# Nanobody variants against a bacterial DUF6922 domain-containing protein

The starting design is a nanobody (VHH) modelled on a largely helical surface of a bacterial DUF6922 domain-containing protein. All structures and binding effects are computed, not measured.

Target: MRKLPYFLEKYFWDVDFPGIDKKTYSAFIIERILEFGDKKSIRWMMNSFNLDEIKEVIIASRILSKKSANFWQIIFKIERDNILCFRKPSLQKQKMIWKY

Starting design, numbered sequentially: EVQLVESGGGLVQPGGSLRLSCTASGMIDSIIGMGWYRQAPGNQRELAATIYGESNTEYADSVKGRFTISRDKNTVYLQMNSLKPEDTAVYYCHLIKLRSSFSYPQYWGQGTQVTVSS

Here is the predicted structure of the unmutated complex.
């Protein structure tokens, strides 16, 4: 089982962190780091996952904030029309609220 | 502050090869991307290649299969093969740093001329 580095634990407050497998939960891990990650966590993400994998999370996420999606869209040069959370801002806000 | 030093440009015949290098100095502990942009006379600066982290690469369609970007710590390389006259441009080293949430200062080199002519 591939354990995540200990410095990521603070981003996974709502799950059993030791049970998170990098390969199985890749999209979930990427999404949390994109939204909440510090410099160390972002560096780890950049070295741990393929660029296509990271981009797909940005494109398909229903829960990234618009601010996070816009930031990463600029960094990775993703076409804004491809990003789901820009098309449905009310759905994205509803999903964030309902997760609690 | 980050300083970028480029080298490797020059004059080459069509079909030839060049290898560009760019070394970053200063505070480099939060580099999230390094790459190369190019600008031909009368044109806007455009992406040639970017590497995120140490191995996640992205290329402009016009250079895919001919150019290879790689990184070793604070130095980025661009291996340019099968060069064409349309590759003639000033090539600028580019660096993206993550300073804080939503703060990503960018740094540019002085540029190195690549000329592909018979």
């Amino acid at each position: 089982m591939r354990k995540l580095p200990y410095f990521l634990e603070k981003y996974f407050w709502d799950v059993d962190f030791p049970g998170i497998d990098k390969k199985t939960y890749s999209a979930f891990i990427i999404e949390r780091i994109l939204e909440f990650g510090d410099k160390k966590s972002i560096r780890w993400m950049m070295n741990s996952f393929n660029l296509d994998e990271i981009k797909e999370v940005i494109i398909a996420s229903r829960i990234l904030s618009k601010k996070s999606a816009n930031f990463w869209q600029i960094i990775f040069k993703i076409e804004r029309d491809n990003i789901l959370c820009f098309r449905k801002p009310s759905l994205q806000k509803q999903k964030m609220i309902w997760k609690y | 502050e980050v300083q970028l030093v480029e080298s490797g440009g020059g004059l080459v015949q069509p079909g030839g090869s060049l290898r560009l290098s760019c070394t970053a100095s200063g505070m480099i502990d939060s580099i999230i991307g390094m790459g190369w942009y190019r600008q031909a006379p009368g044109n806007q600066r455009e992406l040639a290649a970017t590497i995120y982290g140490e191995s996640n690469t992205e290329y402009a369609d016009s250079v895919k299969g001919r150019f290879t970007i790689s990184r070793d710590k604070n130095t980025v390389y661009l291996q340019m093969n099968s060069l064409k006259p349309e590759d003639t441009a000033v090539y600028y080293c580019h660096l993206i740093k993550l300073r804080s949430s939503f703060s990503y200062p960018q740094y540019w080199g002085q540029g190195t001329q690549v000329t592909v002519s018979s």

In CDR1, Asp29 forms a backbone hydrogen bond with target Arg43, and Ile32 rests on target Ile75. In CDR2, Tyr52, Glu54 and Asn56 form hydrogen bonds, and Glu58 pairs with target Lys55. In CDR3, Leu98, Phe102 and Tyr104 gather around target Phe71. Each variant is built on and compared with the reference, the best design so far.

## 1. Tyr52Pro

Tyr52Pro sharply decreases predicted affinity and leaves no reliable pose. The tyrosine lies against target Leu51 and Phe76 and hydrogen-bonds to target Lys77 and the Ile75 backbone. Proline lacks its reach and hydroxyl, and may also distort CDR2.

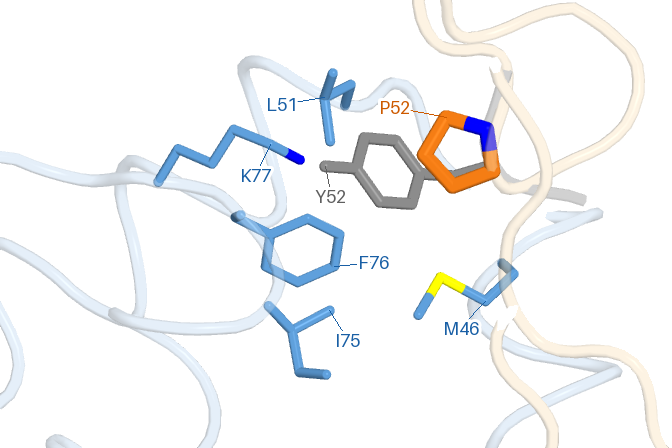
Tyr52Pro laid onto the earlier pose near target Leu51, Ile75, Phe76 and Lys77, with the old side chain gray, the new orange and target residues blue. The close-ups each come from a single predicted structure, whose polar contacts are dashed; the text follows the consensus of the predictions, so the two can differ.

## 2. Asp29Gly/Glu58Val/Phe102Tyr

With Asp29Gly/Glu58Val/Phe102Tyr, predicted affinity decreases steeply, and the nanobody cannot be placed confidently. Valine cannot keep the salt bridge to target Lys55, tyrosine adds a hydroxyl to the ring that meets target Phe71, and glycine may loosen CDR1. Any of these could be responsible.

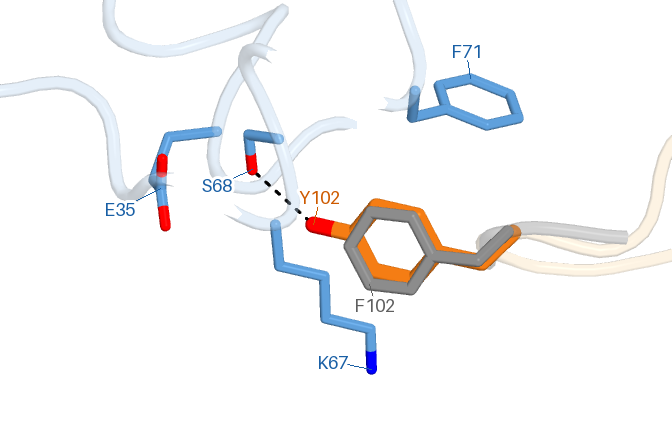
Phe102Tyr with target Glu35, Lys67, Ser68 and Phe71.

## 3. Ile28Thr/Ser55Ile

Ile28Thr/Ser55Ile increases predicted affinity and becomes the reference. Residue 28 makes no lasting contact in either form. Ile55 in CDR2 packs against target Asn47, which serine did not, and the binder's Ile32 gains contact with target Met46. Added packing is a plausible cause, although neither edit is tested alone.

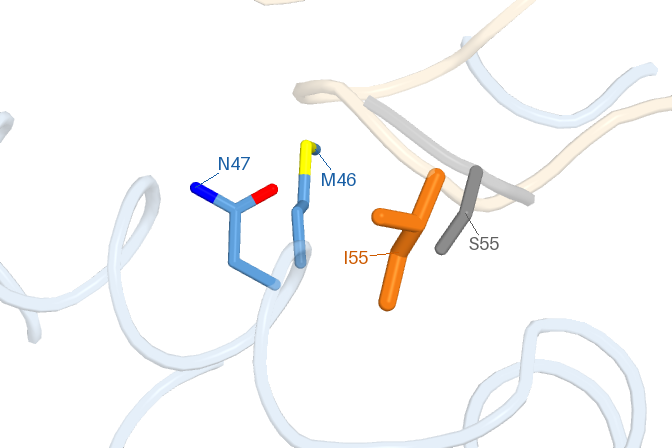
Ser55Ile with target Met46 and Asn47.

## 4. Ser30Gly/Glu54Asp/Ser103Glu

Predicted affinity increases with Ser30Gly/Glu54Asp/Ser103Glu, and all three edits are carried forward. The shorter Asp54 keeps glutamate's salt bridge to target Arg43 and its contacts with target Asn47, adding another hydrogen bond there. Gly30 only grazes target Lys39, where serine packed, and Glu103 loses a faint contact with target Phe71.

Elsewhere, binder Arg99 gains a backbone hydrogen bond with target Lys39, while framework Arg71 nears the like-charged target Arg43. Ile32 and Leu98 lose packing on target Met46 and Ile42, respectively. The new hydrogen bonds may outweigh these costs.

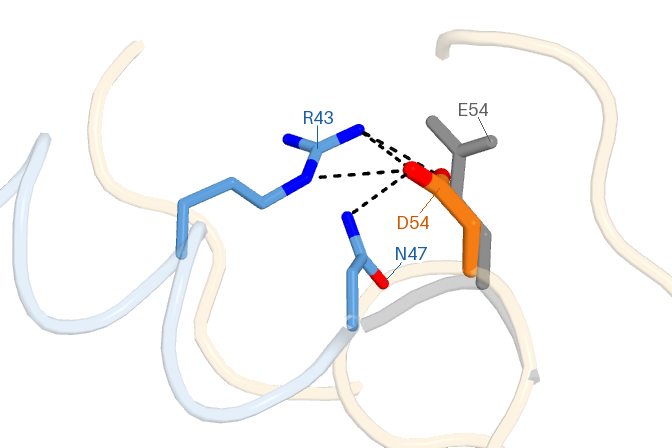
Glu54Asp with target Arg43 and Asn47.

## 5. Ile55Arg

Ile55Arg decreases predicted affinity. Arginine replaces isoleucine's packing on target Asn47 with a hydrogen bond to that residue's backbone. A flexible, charged side chain apparently offers less here than a compact nonpolar one.

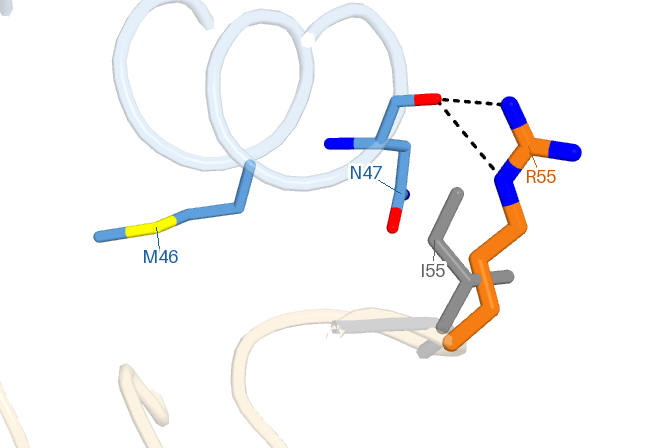
Ile55Arg with target Met46 and Asn47.

## 6. Gly30Arg/Phe102Leu

Gly30Arg/Phe102Leu brings a large decrease in predicted affinity, with no dependable binding mode. Arginine could be repelled by the nearby target Lys39, and leucine removes the ring lying on target Lys67, Ser68 and Phe71. The two effects cannot be separated.

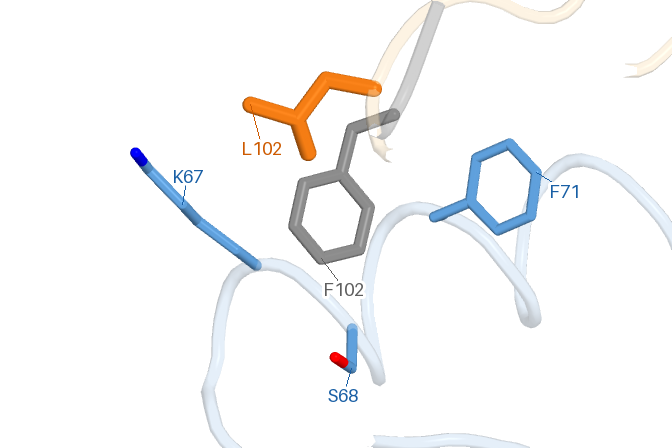
Phe102Leu with target Lys67, Ser68 and Phe71.

## 7. Asn56Thr

Asn56Thr alone decreases predicted affinity sharply, leaving the pose uncertain. Asparagine hydrogen-bonds to the target backbone at Met46, Phe49 and Leu51, where a helix gives way to a loop. Its amide can both donate and accept, and the shorter, branched threonine probably cannot span the same partners.

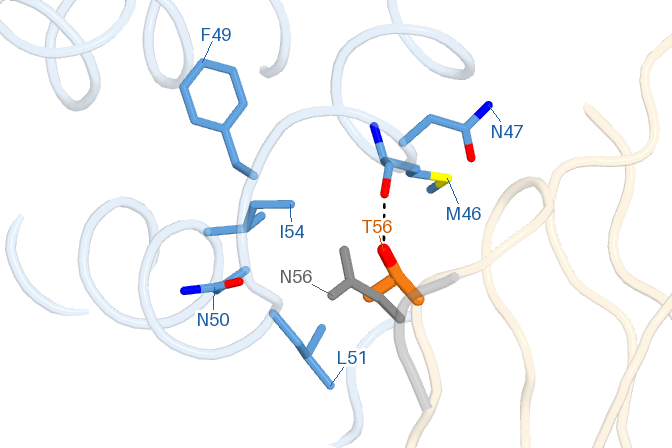
Asn56Thr with target Met46, Phe49, Asn50 and Leu51.

## 8. Asp54Thr

For Asp54Thr, predicted affinity decreases greatly and no credible complex emerges. Neutral threonine cannot reproduce the salt bridge with target Arg43 and may disturb the hydrogen bonds to target Asn47. The acid might also be needed to offset repulsion between binder Arg71 and target Arg43.

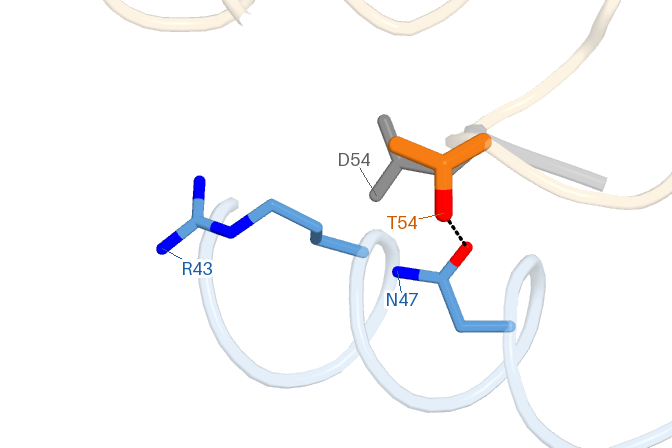
Asp54Thr with target Arg43 and Asn47.

## 9. Gly30Glu/Asn56Val/Phe102Trp

Gly30Glu/Asn56Val/Phe102Trp strongly decreases predicted affinity, and the placement is unresolved. Valine has no polar group for the target backbone, which could suffice given the Asn56Thr result. The effects of an acid near target Lys39 and a larger ring near target Phe71 remain unknown.

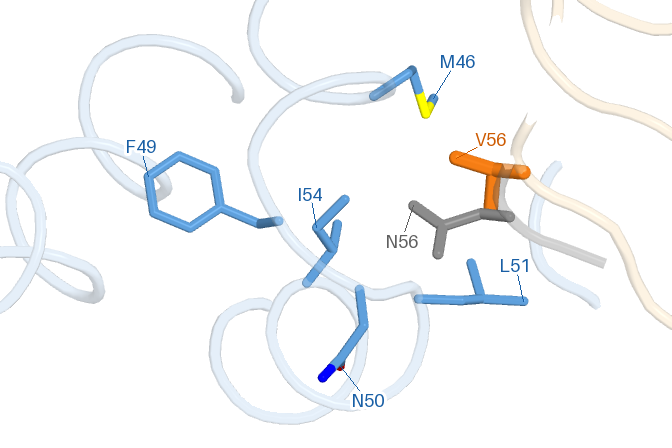
Asn56Val with target Met46, Phe49, Asn50 and Leu51.

## 10. Gly33Ser

Gly33Ser increases predicted affinity, giving a new reference. Neither residue steadily touches the target, so contacts do not explain the gain. Serine may restrict the flexibility of CDR1.

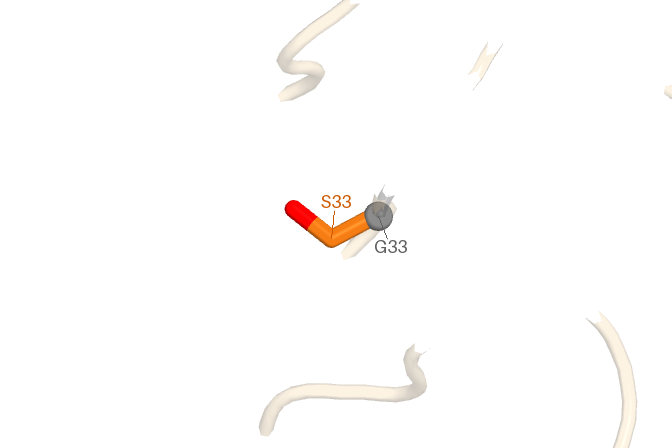
Gly33Ser, with no target residue close enough to draw.

## 11. Tyr52Asp/Phe102Leu/Tyr104Ile

A steep decrease in predicted affinity follows Tyr52Asp/Phe102Leu/Tyr104Ile, and no trustworthy pose remains. Three aromatic rings are removed together, including that of Tyr104, which covers target Phe71, Ile74 and Ile75. Aspartate also brings charge toward target Leu51 and Phe76. The smaller replacements probably cover this nonpolar surface poorly.

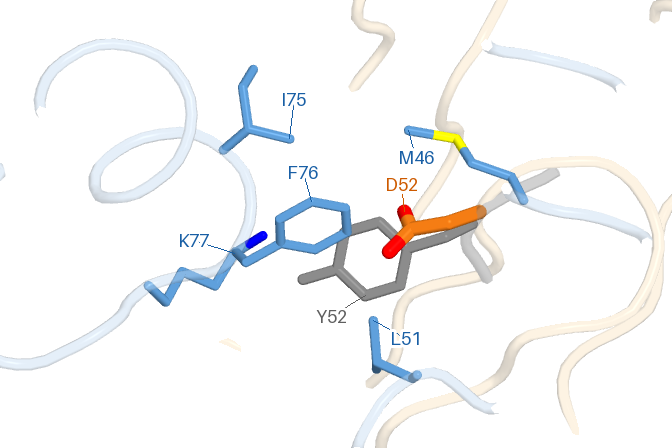
Tyr52Asp with target Leu51, Ile75, Phe76 and Lys77.

## 12. Arg99Ser/Phe102Ile/Tyr104His

Arg99Ser/Phe102Ile/Tyr104His decreases predicted affinity. Ile102 holds none of phenylalanine's contacts, His104 keeps target Phe71 but loses target Ile74 and Ile75, and binder Leu98 slips off that same phenylalanine. Residue 99 only brushes target Lys39 in either form, so reduced CDR3 packing is the likelier explanation.

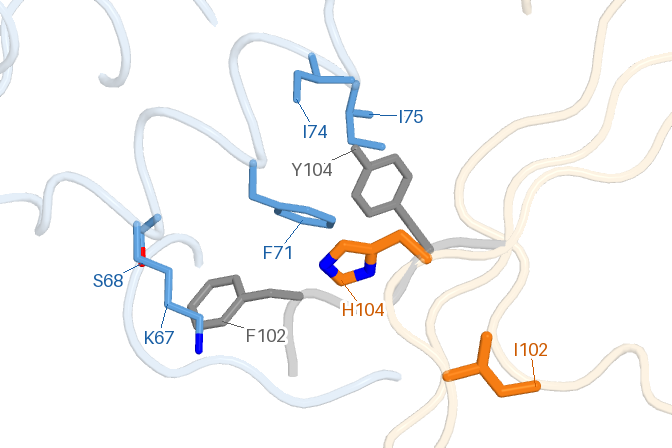
Tyr104His and Phe102Ile with target Lys67, Ser68, Phe71, Ile74 and Ile75.

## 13. Ser100Ala

Ser100Ala leaves predicted affinity essentially unchanged and is not retained. This CDR3 position has no stable target contact with or without its hydroxyl. Binder Ile32 regains packing on target Met46, without evident benefit.

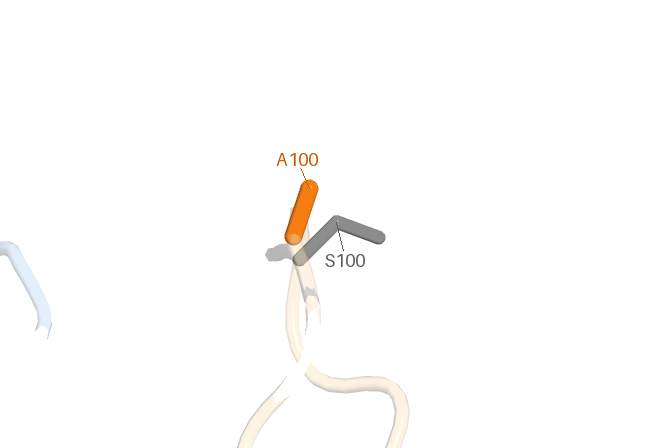
Ser100Ala, with no target residue near enough to show.

## 14. Asp54Gln/Ile96Phe

With Asp54Gln/Ile96Phe, predicted affinity decreases sharply. Glutamine keeps the packing and backbone hydrogen bond with target Asn47 but loses the other hydrogen bond and the salt bridge to target Arg43. Binder Arg71 no longer sits close to that arginine, and Phe96 packs on target Ile75 as isoleucine did. Together with Asp54Thr, this points to the missing charge, though Phe96 may contribute.

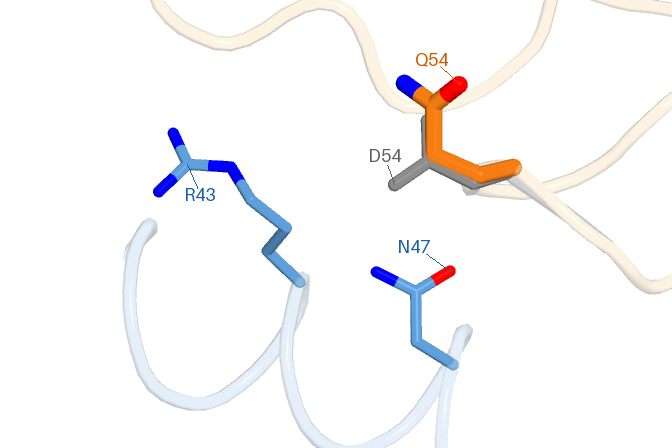
Asp54Gln with target Arg43 and Asn47.

## 15. Asp29Glu/Ile31Gln/Glu58Phe

Asp29Glu/Ile31Gln/Glu58Phe greatly decreases predicted affinity and yields no convincing pose. Phenylalanine cannot pair with target Lys55, while the longer Glu29 may misalign the salt bridge that Asp29 now makes with target Lys39. Ile31 has only marginal contact with target Arg43. No single cause is established.

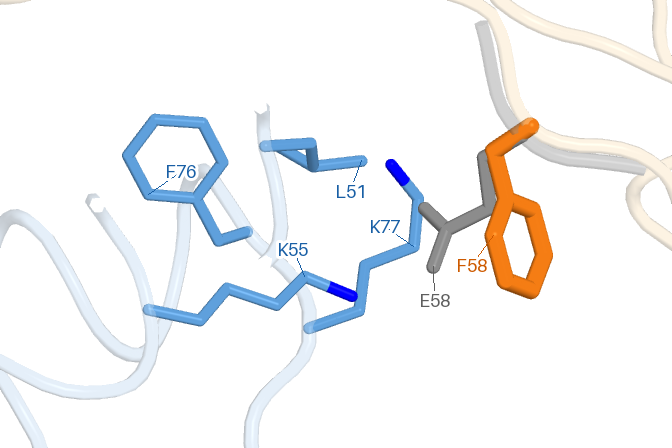
Glu58Phe laid onto the earlier pose near target Leu51, Lys55, Phe76 and Lys77.

## 16. Gly53Leu/Asp54Pro/Leu98Lys

Predicted affinity decreases steeply for Gly53Leu/Asp54Pro/Leu98Lys, whose orientation is undetermined. Leucine may crowd the target helix that Gly53 skims at Arg43, Met46 and Asn47. Proline removes the neighboring acid, and Lys98 puts positive charge where leucine met target Lys39 and Phe71. Each could be costly.

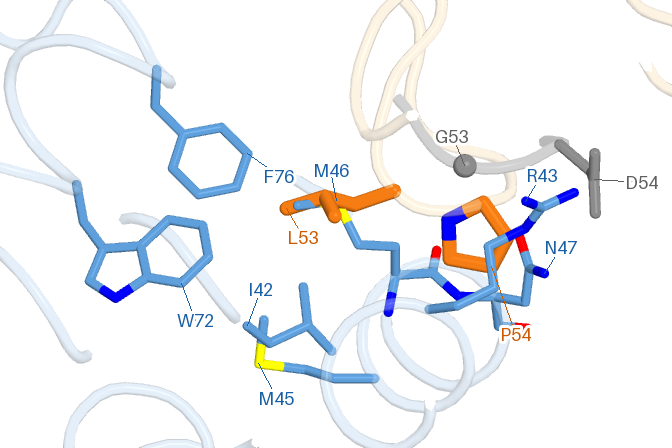
Asp54Pro and Gly53Leu laid onto the earlier pose near target Arg43, Met46 and Asn47.

## 17. Ile32Leu/Ser101Gln/Pro105Ala

Ile32Leu/Ser101Gln/Pro105Ala increases predicted affinity and is adopted as the reference. Leu32 packs on target Met46 as well as Ile75. Gln101 reaches the backbone of target Glu35 with a hydrogen bond that serine lacked, and binder Phe102 now packs on that glutamate too. Residue 105 still has no steady contact, and binder Ile96 loses target Ile75. The added contacts may account for the gain, but the credit cannot be divided.

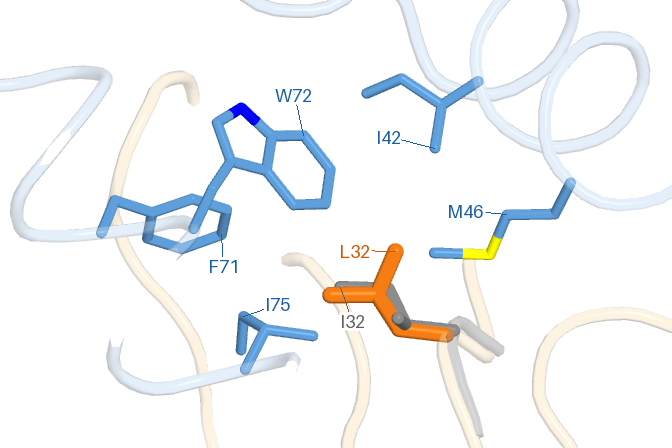
Ile32Leu with target Ile42, Met46, Phe71, Trp72 and Ile75.

## 18. Gly30Asp/Ile55Tyr/Phe102Gln

Gly30Asp/Ile55Tyr/Phe102Gln decreases predicted affinity. Asp30, like glycine, scarcely meets target Lys39, and Tyr55 still packs on target Asn47. Gln102 keeps contact with target Lys67, Ser68 and Phe71 and adds a hydrogen bond to the serine, but loses target Glu35. Binder Ile96 returns to target Ile75. Losing the ring may outweigh these gains, though that edit is not isolated.

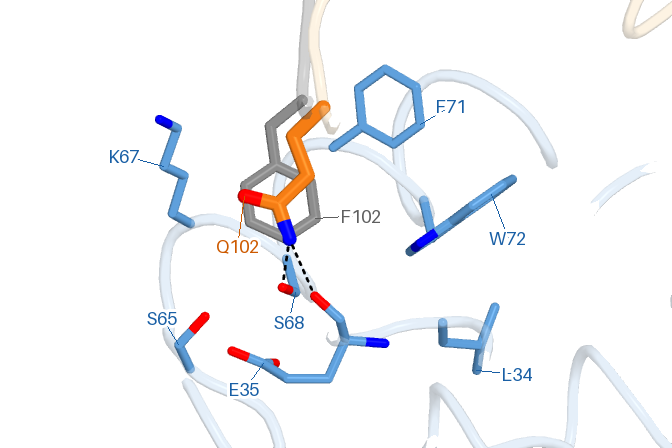
Phe102Gln with target Glu35, Lys67, Ser68 and Phe71.

## Final design and target preferences

Variant 17 is the best overall, with a confidently modelled interface and much higher predicted affinity than the start. It carries Ile28Thr/Ser30Gly/Ile32Leu/Gly33Ser/Glu54Asp/Ser55Ile/Ser101Gln/Ser103Glu/Pro105Ala.

Final sequence: EVQLVESGGGLVQPGGSLRLSCTASGMTDGILSMGWYRQAPGNQRELAATIYGDINTEYADSVKGRFTISRDKNTVYLQMNSLKPEDTAVYYCHLIKLRSQFEYAQYWGQGTQVTVSS

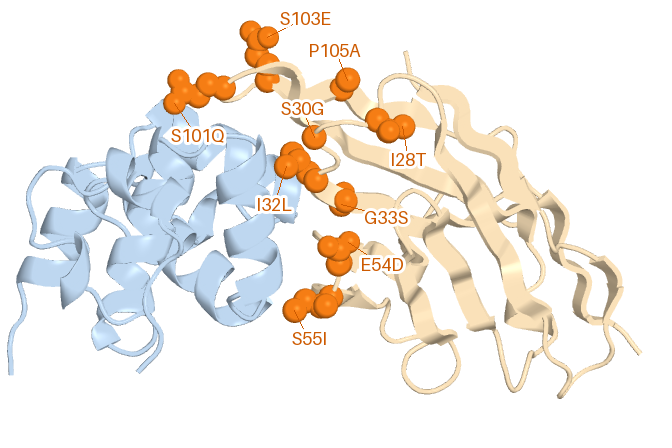
The final complex, with the target pale blue, the binder pale orange and side chains that differ from the start as orange spheres.

The predictions most clearly favor particular side chains in CDR2, where single edits provide evidence: Tyr52 against target Leu51, Ile75 and Phe76, an acid at 54 facing target Arg43, Ile55 on target Asn47, and the Asn56 amide reaching the target backbone. Serine is also preferred to glycine at binder position 33, for reasons that remain unclear.

Combined edits give less direct support for nonpolar Leu32, Leu98, Phe102 and Tyr104 around target Phe71 and Ile75, for Asp29 and Glu58 opposite target Lys39 and Lys55, and for Gln101 reaching the target Glu35 backbone.

The predictions disfavor neutralizing binder residue 54, removing the amide at 56, or placing proline at 52 or arginine at 55. Every variant that replaces Phe102 also fares worse, although always alongside other edits.